Target, holo-[acyl-carrier-protein] synthase from Bacillota: MIVGIGCDIIEIERIARAIKRESFIRRVFTAEEAAYCQRRGQQAAASFAARFAAKEAVLKALGTGLREGSLQEIAVDNDGLGKPLVQLSGHFAMLAKQLGVKNIQISLSHSRELATAYVIMEDDK

Starting binder, a nanobody (VHH): DVQLVESGGGLVQAGGSLRLSCAASGFTFNSYLMYWGRQAPGKGREWVSGILKGSDEKAYASSVKGRFTISRDNAKNTLYLQMNNLKPEDTALYYCARVDITRRFGTLYYWGQGTQVTVSS

Structure prediction before any mutation:
């Protein structure tokens, strides 16, 4: 059964400006996420933007208005086929467990100017 | 009425330890997820640690993991935070919270007033 859904849209240029600051990258992204995005070359900003949108979409799906935890606790990873996956830890993992979340599905997309993310959280029913 | 009263804060030297307590009343304590959070001067609130209604499921912010231990005594309606190897960056007002999260109404927090922890170098 669906426990929550969320989506977010963000301008890639906003993230392109923000990632010029190393402190922004360290505060928002895991080292692994940052390394992955930086390896995308000319698509680095879009990759960062999609991950930022995914973190925002997860917050909406959990129904929390607070970002008092670290956004690194909402990490976007990829499986062996390159499919994006969400890994929750810390405060956000505790909220998800309390809600009975067993599965998190995400989809990421971007155009030249915008990145989007969609998140569905499900229990085991 | 939900009441959460924190205590145990104070001034301590770097490397020292403190134990915070949070006395809860006005609700069925053992039915709720409980948090510790903190707010340093000039910064936003930061989640520190959480414990599910059972005492085995705990989580910590990366900045405190290995140094802080959350626990609860359901018979005494009391939440604890044992803080070891304290650093100046741990200086903050520490709050406990009852966390209500539901599929229909989202997340609600009931925060206490806080207890000040000051770590001198």
């Amino acid at each position: 059964m669906i426990v929550g859904i969320g989506c977010d849209i963000i301008e890639i240029e906003r993230i392109a400006r923000a990632i010029k600051r190393e402190s922004f990258i360290r505060r928002v992204f895991t080292a692994e996420e940052a390394a992955y995005c930086q390896r995308r070359g000319q698509q680095a900003a879009a990759s960062f933007a999609a991950r930022f949108a995914a973190k925002e979409a997860v917050l909406k799906a959990l129904g929390t208005g607070l970002r008092e935890g670290s956004l690194q606790e909402i990490a976007v990873d990829n499986d062996g086929l390159g499919k994006p996956l969400v890994q929750l830890s810390g405060h956000f993992a505790m909220l998800a467990k309390q809600l009975g979340v067993k599965n998190i599905q995400i989809s990421l997309s971007h155009s030249r100017e915008l990145a989007t993310a969609y998140v569905i959280m499900e229990d085991d029913k | 009425d939900v009441q959460l009263v924190e205590s145990g804060g104070g001034l301590v030297q770097a490397g020292g330890s403190l134990r915070l307590s949070c006395a809860a009343s006005g609700f069925t304590f053992n039915s709720y997820l409980m948090y510790w959070g903190r707010q340093a001067p000039g910064k936003g609130r930061e989640w520190v640690s959480g414990i599910l209604k059972g005492s085995d499921e705990k989580a910590y912010a990366s900045s405190v993991k290995g140094r802080f231990t959350i626990s609860r005594d359901n018979a005494k309606n009391t939440l604890y935070l044992q803080m070891n190897n304290l650093k100046p960056e741990d200086t903050a007002l520490y709050y406990c919270a009852r966390v209500d999260i539901t599929r229909r109404f989202g997340t609600l927090y009931y925060w206490g007033q806080g207890t000040q922890v000051t770590v001198s170098s």

The site centres on a helical stretch of the target that presents H91, M94, L95, K97, Q98 and L99, alongside a loop running through G63 and E68. The starting binder meets the helix with L33 and Y35 of CDR1, L52 and A59 of CDR2, I101 of CDR3 and framework W47. Its R45 and T107 engage the loop, while its R103 reaches target V3 and D123. Numbering is sequential along each chain and follows no antibody scheme.

All structures and binding outcomes here are computed, and none comes from an experiment. Each trial mutates the template, meaning the best design so far.

## Trial 1: K58F+V99D

What happens with K58F in CDR2 and V99D in CDR3?

Prediction: The variant is predicted to bind far worse, and the starting design remains the template. Binder K58 and V99 only graze target M94 and L95, respectively. The variant cannot be placed reliably, so its contacts are unknown. A charged aspartate beside hydrophobic L95 may be costly, but the mutations are not tested separately.

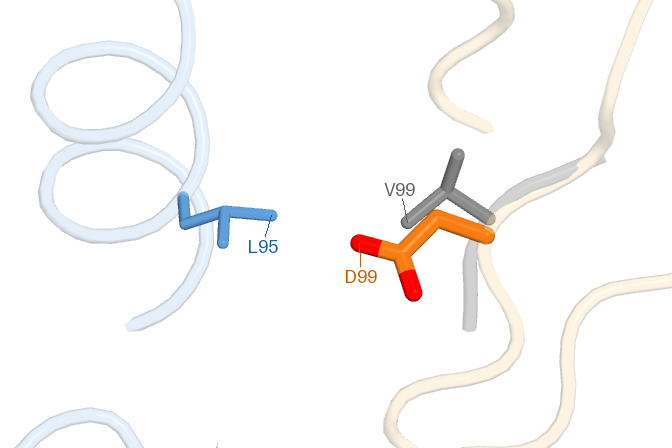
V99D near target L95, with the variant laid onto the earlier pose, the old side chain gray, the new one orange and the target blue. Only one of the repeated predictions is pictured each time, with dashes for its possible hydrogen bonds; only those that persist from model to model count as bonds in the text.

## Trial 2: A59L

What does a longer aliphatic side chain, A59L, do in CDR2?

Prediction: The modelled interface improves greatly, and this variant becomes the template. Alanine rests against target G90 and M94, whereas leucine lies against M94 and K97. Its extra carbons probably cover more of the methionine and the nonpolar stem of the lysine. Binder Y35 also trades its hydrogen bonds to target H91 for one to E68 and gains packing on E68 and M94, while binder L52 loses its packing on M94.

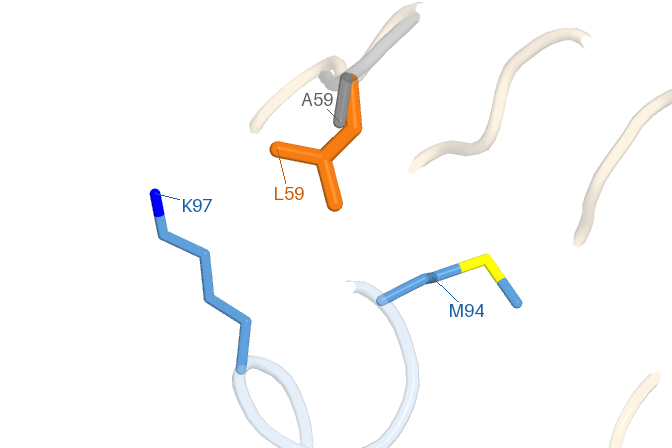
A59L with target M94 and K97, the old binder laid onto the new pose.

## Trial 3: V99T+G106D

How does CDR3 respond to the more polar pair V99T+G106D?

Prediction: The pair is expected to reduce affinity sharply and is dropped. Binder position 99 still brushes target L95, now also H91, and position 106 stays at the fringe of target G63. Binder W47 gains a hydrogen bond to H91 and I101 gains packing on L95, so the contacts do not explain the loss.

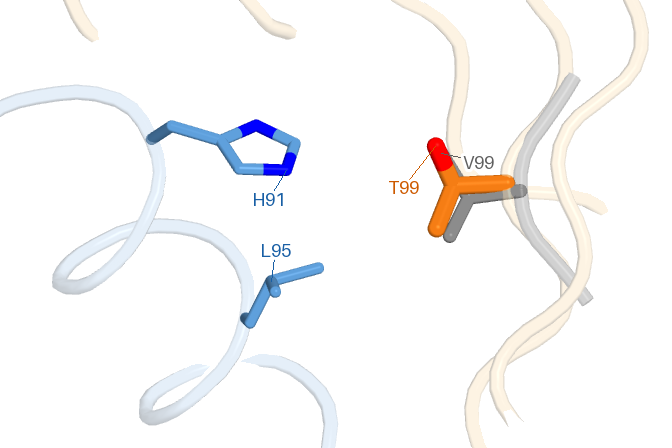
V99T beside target H91 and L95.

## Trial 4: T107P

What follows when T107P puts a proline in CDR3?

Prediction: The mutation is predicted to weaken binding, so T107 stays. The threonine hydrogen bonds to the backbone of target G63 and, through its own backbone, to R67. Proline simply rests on target T64, and binder Y35 loses its bond to E68. Having neither an amide hydrogen nor a hydroxyl, proline is probably a poor partner for this loop.

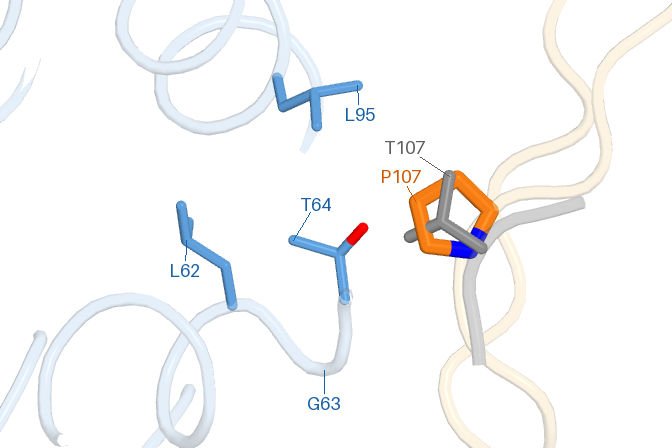
T107P among target L62, G63, T64 and L95.

## Trial 5: L33Q+L52Y

What comes of replacing two leucines, with L33Q in CDR1 and L52Y in CDR2?

Prediction: This design is predicted to bind much worse and is set aside. In the template, L33 contacts target M94 and Q98, and L52 contacts K97 and Q98. No dependable pose emerges for the variant. Added polarity at 33 or added bulk at 52 could each spoil the fit against the helix.

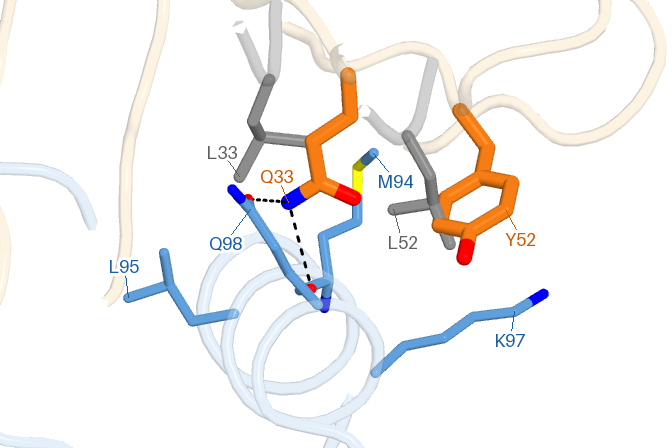
L33Q+L52Y with target M94, L95, K97 and Q98.

## Trial 6: L52V+F105R

How do L52V in CDR2 and F105R in CDR3 fare together?

Prediction: Expected affinity is about the same, and the template is unchanged. Valine keeps the leucine's packing on target K97 and Q98, suggesting that a smaller aliphatic residue can serve here. Neither residue at binder position 105 holds a steady target contact. Extra packing by binder K53, V99 and I101 brings no clear net gain.

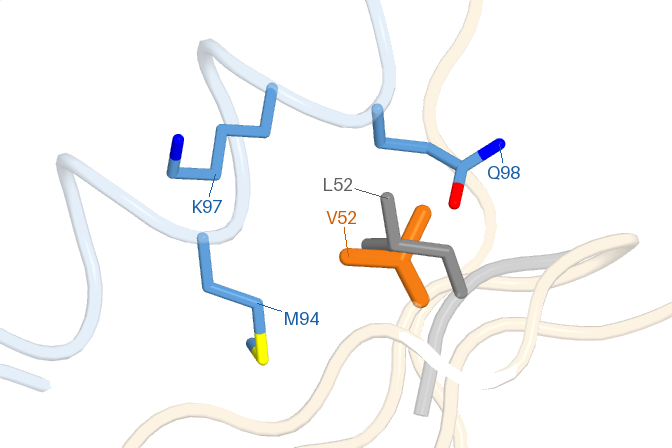
L52V facing target M94, K97 and Q98.

## Trial 7: E57N

What is the effect of removing a CDR2 charge with E57N?

Prediction: A large drop in affinity is expected, and E57 is retained. The glutamate forms a salt bridge with target K97, which the shorter, neutral asparagine cannot reproduce. The variant has no trustworthy pose, consistent with this charge pair helping to position CDR2.

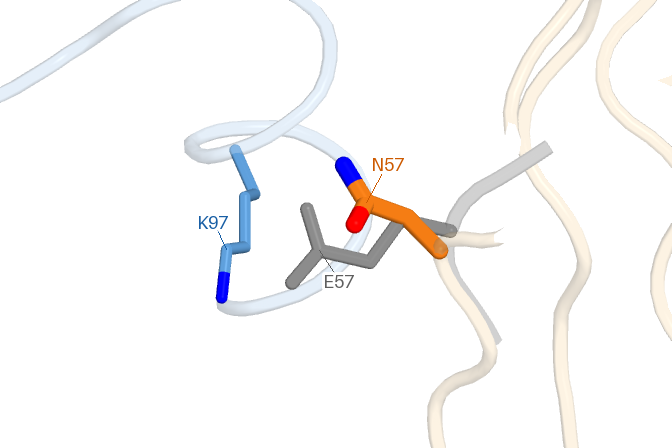
E57N near target K97, with the variant laid onto the earlier pose.

## Trial 8: G106D

What does G106D in CDR3 do alone?

Prediction: The modelled interface deteriorates severely, so the template keeps glycine. G106 skims target G63, and aspartate adds only glancing contact with T64 and G65. These contacts offer no clear cause, although in this template the mutation suffices for a large loss like that in trial 3.

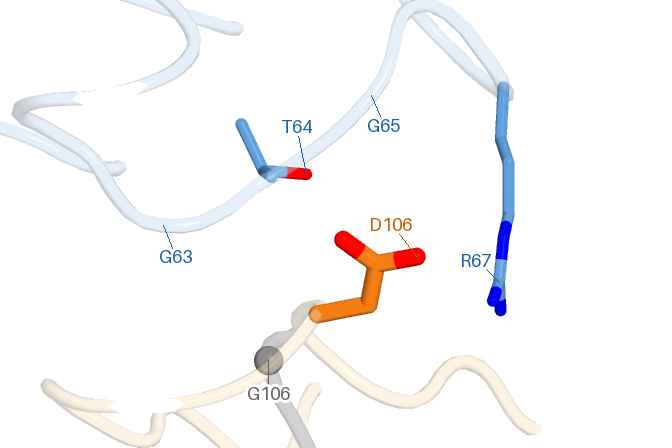
G106D beside target G63, T64, G65 and R67.

## Trial 9: V99T

And what does V99T in CDR3 do alone?

Prediction: It is predicted to weaken binding and is not kept. Valine lightly touches target L95, and threonine lightly touches M94 and L95. The side chains are similar in shape, so the cost may come from placing a hydroxyl in nonpolar surroundings. That reading also fits the aspartate in trial 1.

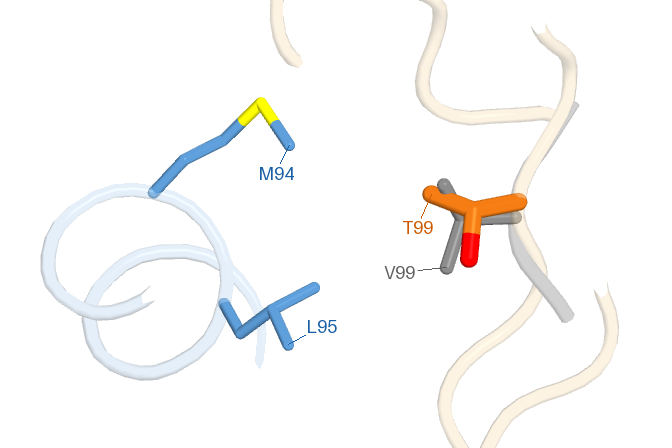
V99T next to target M94 and L95.

## Trial 10: L52Y

How does L52Y in CDR2 behave without L33Q?

Prediction: The variant is predicted to bind far worse, and L52 stays. Leucine sits against target K97 and Q98, while the tyrosine variant cannot be positioned with confidence. Since valine is tolerated, the ring may be too large for this spot. L52Y could account for trial 5 by itself, leaving the effect of L33Q unknown.

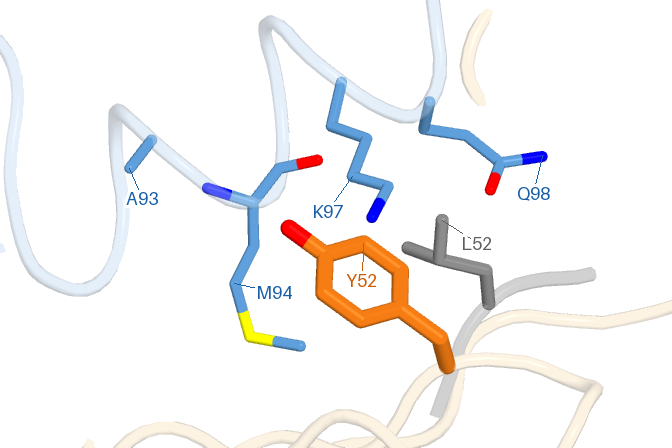
L52Y with target A93, M94, K97 and Q98.

## Trial 11: F29V+I101V

What results from two smaller side chains, F29V in CDR1 and I101V in CDR3?

Prediction: The pair is expected to enhance affinity, and both mutations enter the template. Binder position 29 has no lasting target contact before or after. V101 keeps the isoleucine's packing on target Q98 and L99 and adds L95. Binder Y95, V99 and R103 also settle against target E68, L95 and V3, respectively. CDR3 may sit more snugly, though neither mutation can be credited alone.

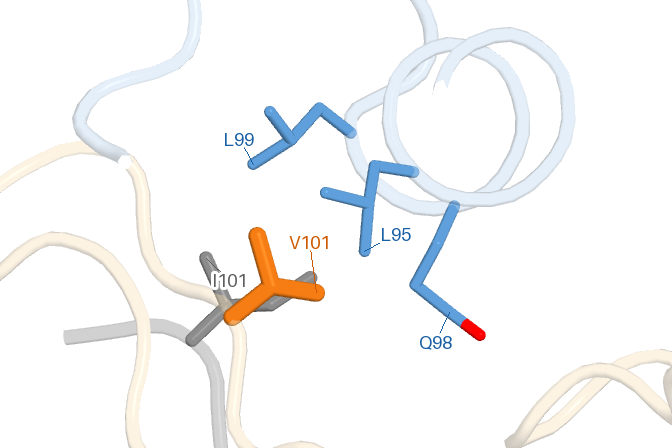
I101V against target L95, Q98 and L99.

## Trial 12: Y35T+R103T

What if threonine enters both CDR1 and CDR3, as Y35T+R103T?

Prediction: The modelled interface deteriorates, and both mutations are discarded. Binder Y35 hydrogen bonds to target E68 and lies against E68, H91 and M94, whereas T35 reaches only M94. Binder R103 packs against target V3, bonds to the L99 backbone and forms a salt bridge with D123, whereas T103 merely grazes V3. Binder R45 also loses its salt bridge to E68, although W47 gains contact there. Threonine seems too short for either role, but the share of each mutation is unknown.

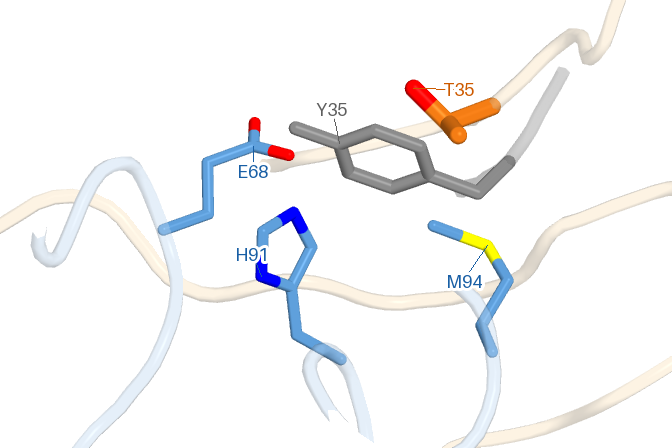
Y35T with target E68, H91 and M94.

## Trial 13: K53L

What changes when K53L makes a CDR2 position hydrophobic?

Prediction: Predicted binding is essentially unchanged, and the template keeps K53. Both residues hydrogen bond to target Q98 through their backbone, which may explain why the swap matters little. Binder V101 loses packing on target L95 and Q98 without an evident penalty.

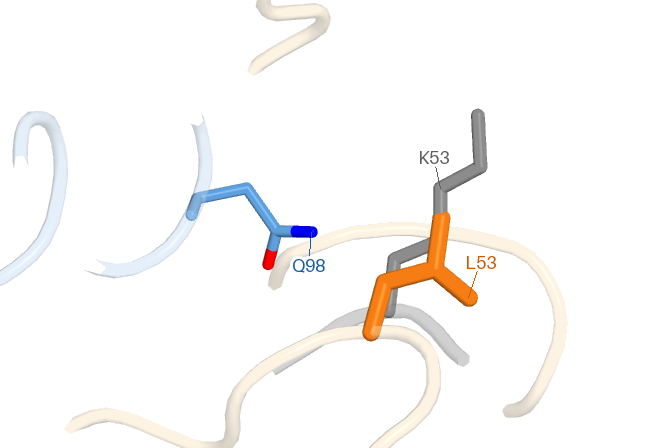
K53L beside target Q98.

## Trial 14: L59Y+G106M

How do two larger residues fare, L59Y in CDR2 and G106M in CDR3?

Prediction: Together they are predicted to weaken binding greatly, and neither is adopted. Y59 keeps the leucine's contacts with target M94 and K97 and adds A93. M106 skims target G63, as glycine does, and also R67. Despite some gains elsewhere, binder V99 and V101 lose packing on target L95, and binder Y95 on target E68. The added bulk may shift the binder, though either mutation could be responsible.

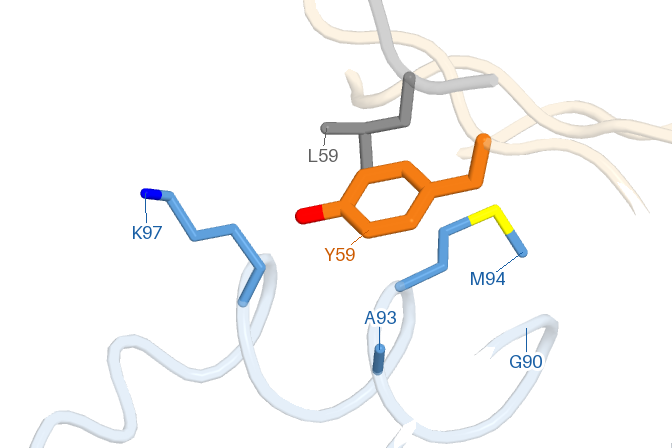
L59Y among target G90, A93, M94 and K97.

## Trial 15: L52R

What does a positive charge do in CDR2, with L52R?

Prediction: It is expected to reduce affinity substantially, so the template stands. Leucine leans on target K97, and the arginine variant yields no reliable pose. Charge repulsion from that lysine is plausible, but excess size would explain both this result and that of tyrosine.

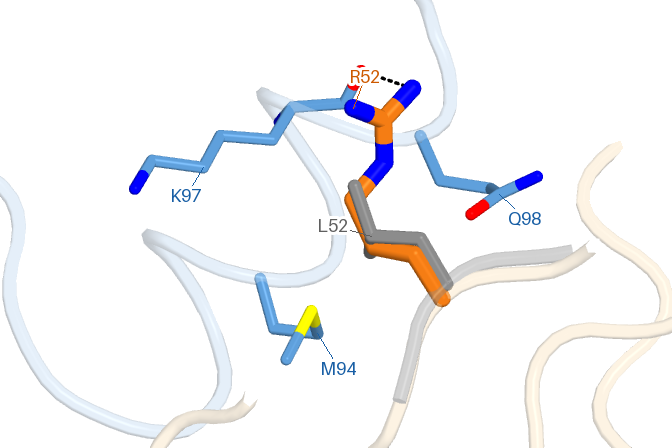
L52R near target M94, K97 and Q98.

## Trial 16: T102S+G106D

What happens when CDR3 carries T102S+G106D?

Prediction: The variant is predicted to bind better and becomes the template. Before and after, binder position 102 only brushes target L99 and position 106 only brushes G63, so the contacts leave the gain unexplained. G106D alone is strongly disfavored in trial 8. Its effect may therefore depend on T102S, on the F29V+I101V acquired since, or on both.

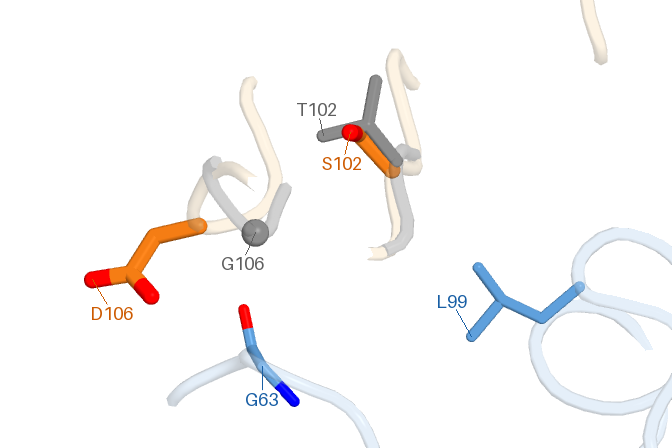
T102S+G106D with target G63 and L99.

## Trial 17: L52W+F105H

What comes of L52W in CDR2 together with F105H in CDR3?

Prediction: The modelled interface deteriorates markedly, and the pair is not carried forward. Tryptophan keeps the leucine's contacts with target K97 and Q98, packs against M94 and hydrogen bonds to its backbone. However, binder K53 loses its bond to Q98, L59 its packing on K97 and V99 its packing on L95. H105 gives up the phenylalanine's faint contact with target G63. A bulky residue 52 displacing its neighbours would fit the earlier trials, although F105H may contribute.

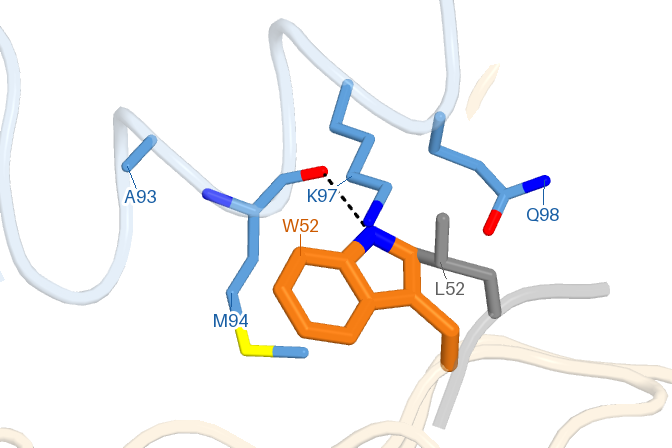
L52W against target A93, M94, K97 and Q98.

## The final design

The best design overall comes from trial 16 and carries F29V+A59L+I101V+T102S+G106D. It is predicted to bind far better than the starting nanobody, and its interface is modelled with confidence.

Final sequence: DVQLVESGGGLVQAGGSLRLSCAASGFTVNSYLMYWGRQAPGKGREWVSGILKGSDEKLYASSVKGRFTISRDNAKNTLYLQMNNLKPEDTALYYCARVDVSRRFDTLYYWGQGTQVTVSS

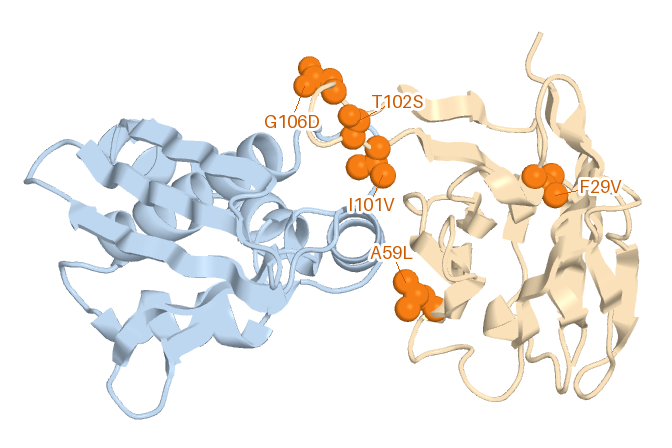
The whole final complex, with the target pale blue, the binder pale orange and the side chains that differ from the start as orange spheres.

## What does this target want from a binder?

The predictions favor moderately sized aliphatic side chains along the target helix from M94 to L99. On the binder, that means leucine at 59, the only gain traced to a single mutation, with leucine or valine at 52 and valine at 99 and 101. L33 completes this surface.

Around that patch, the favored design keeps specific polar partners. Binder E57 pairs with target K97, R103 with D123, and the T107 backbone with G63. Binder Y35 and framework R45, Y95 and W111 converge on target E68, while binder W47 and Y109 lie against H91.

The predictions disfavor large residues at binder position 52, polar ones at 99, proline at 107 and loss of the acid at 57. They also disfavor Y35T+R103T and L59Y+G106M as pairs. Aspartate at 106 is favored only in the company of the final design's other mutations, so it should be reassessed in any new template.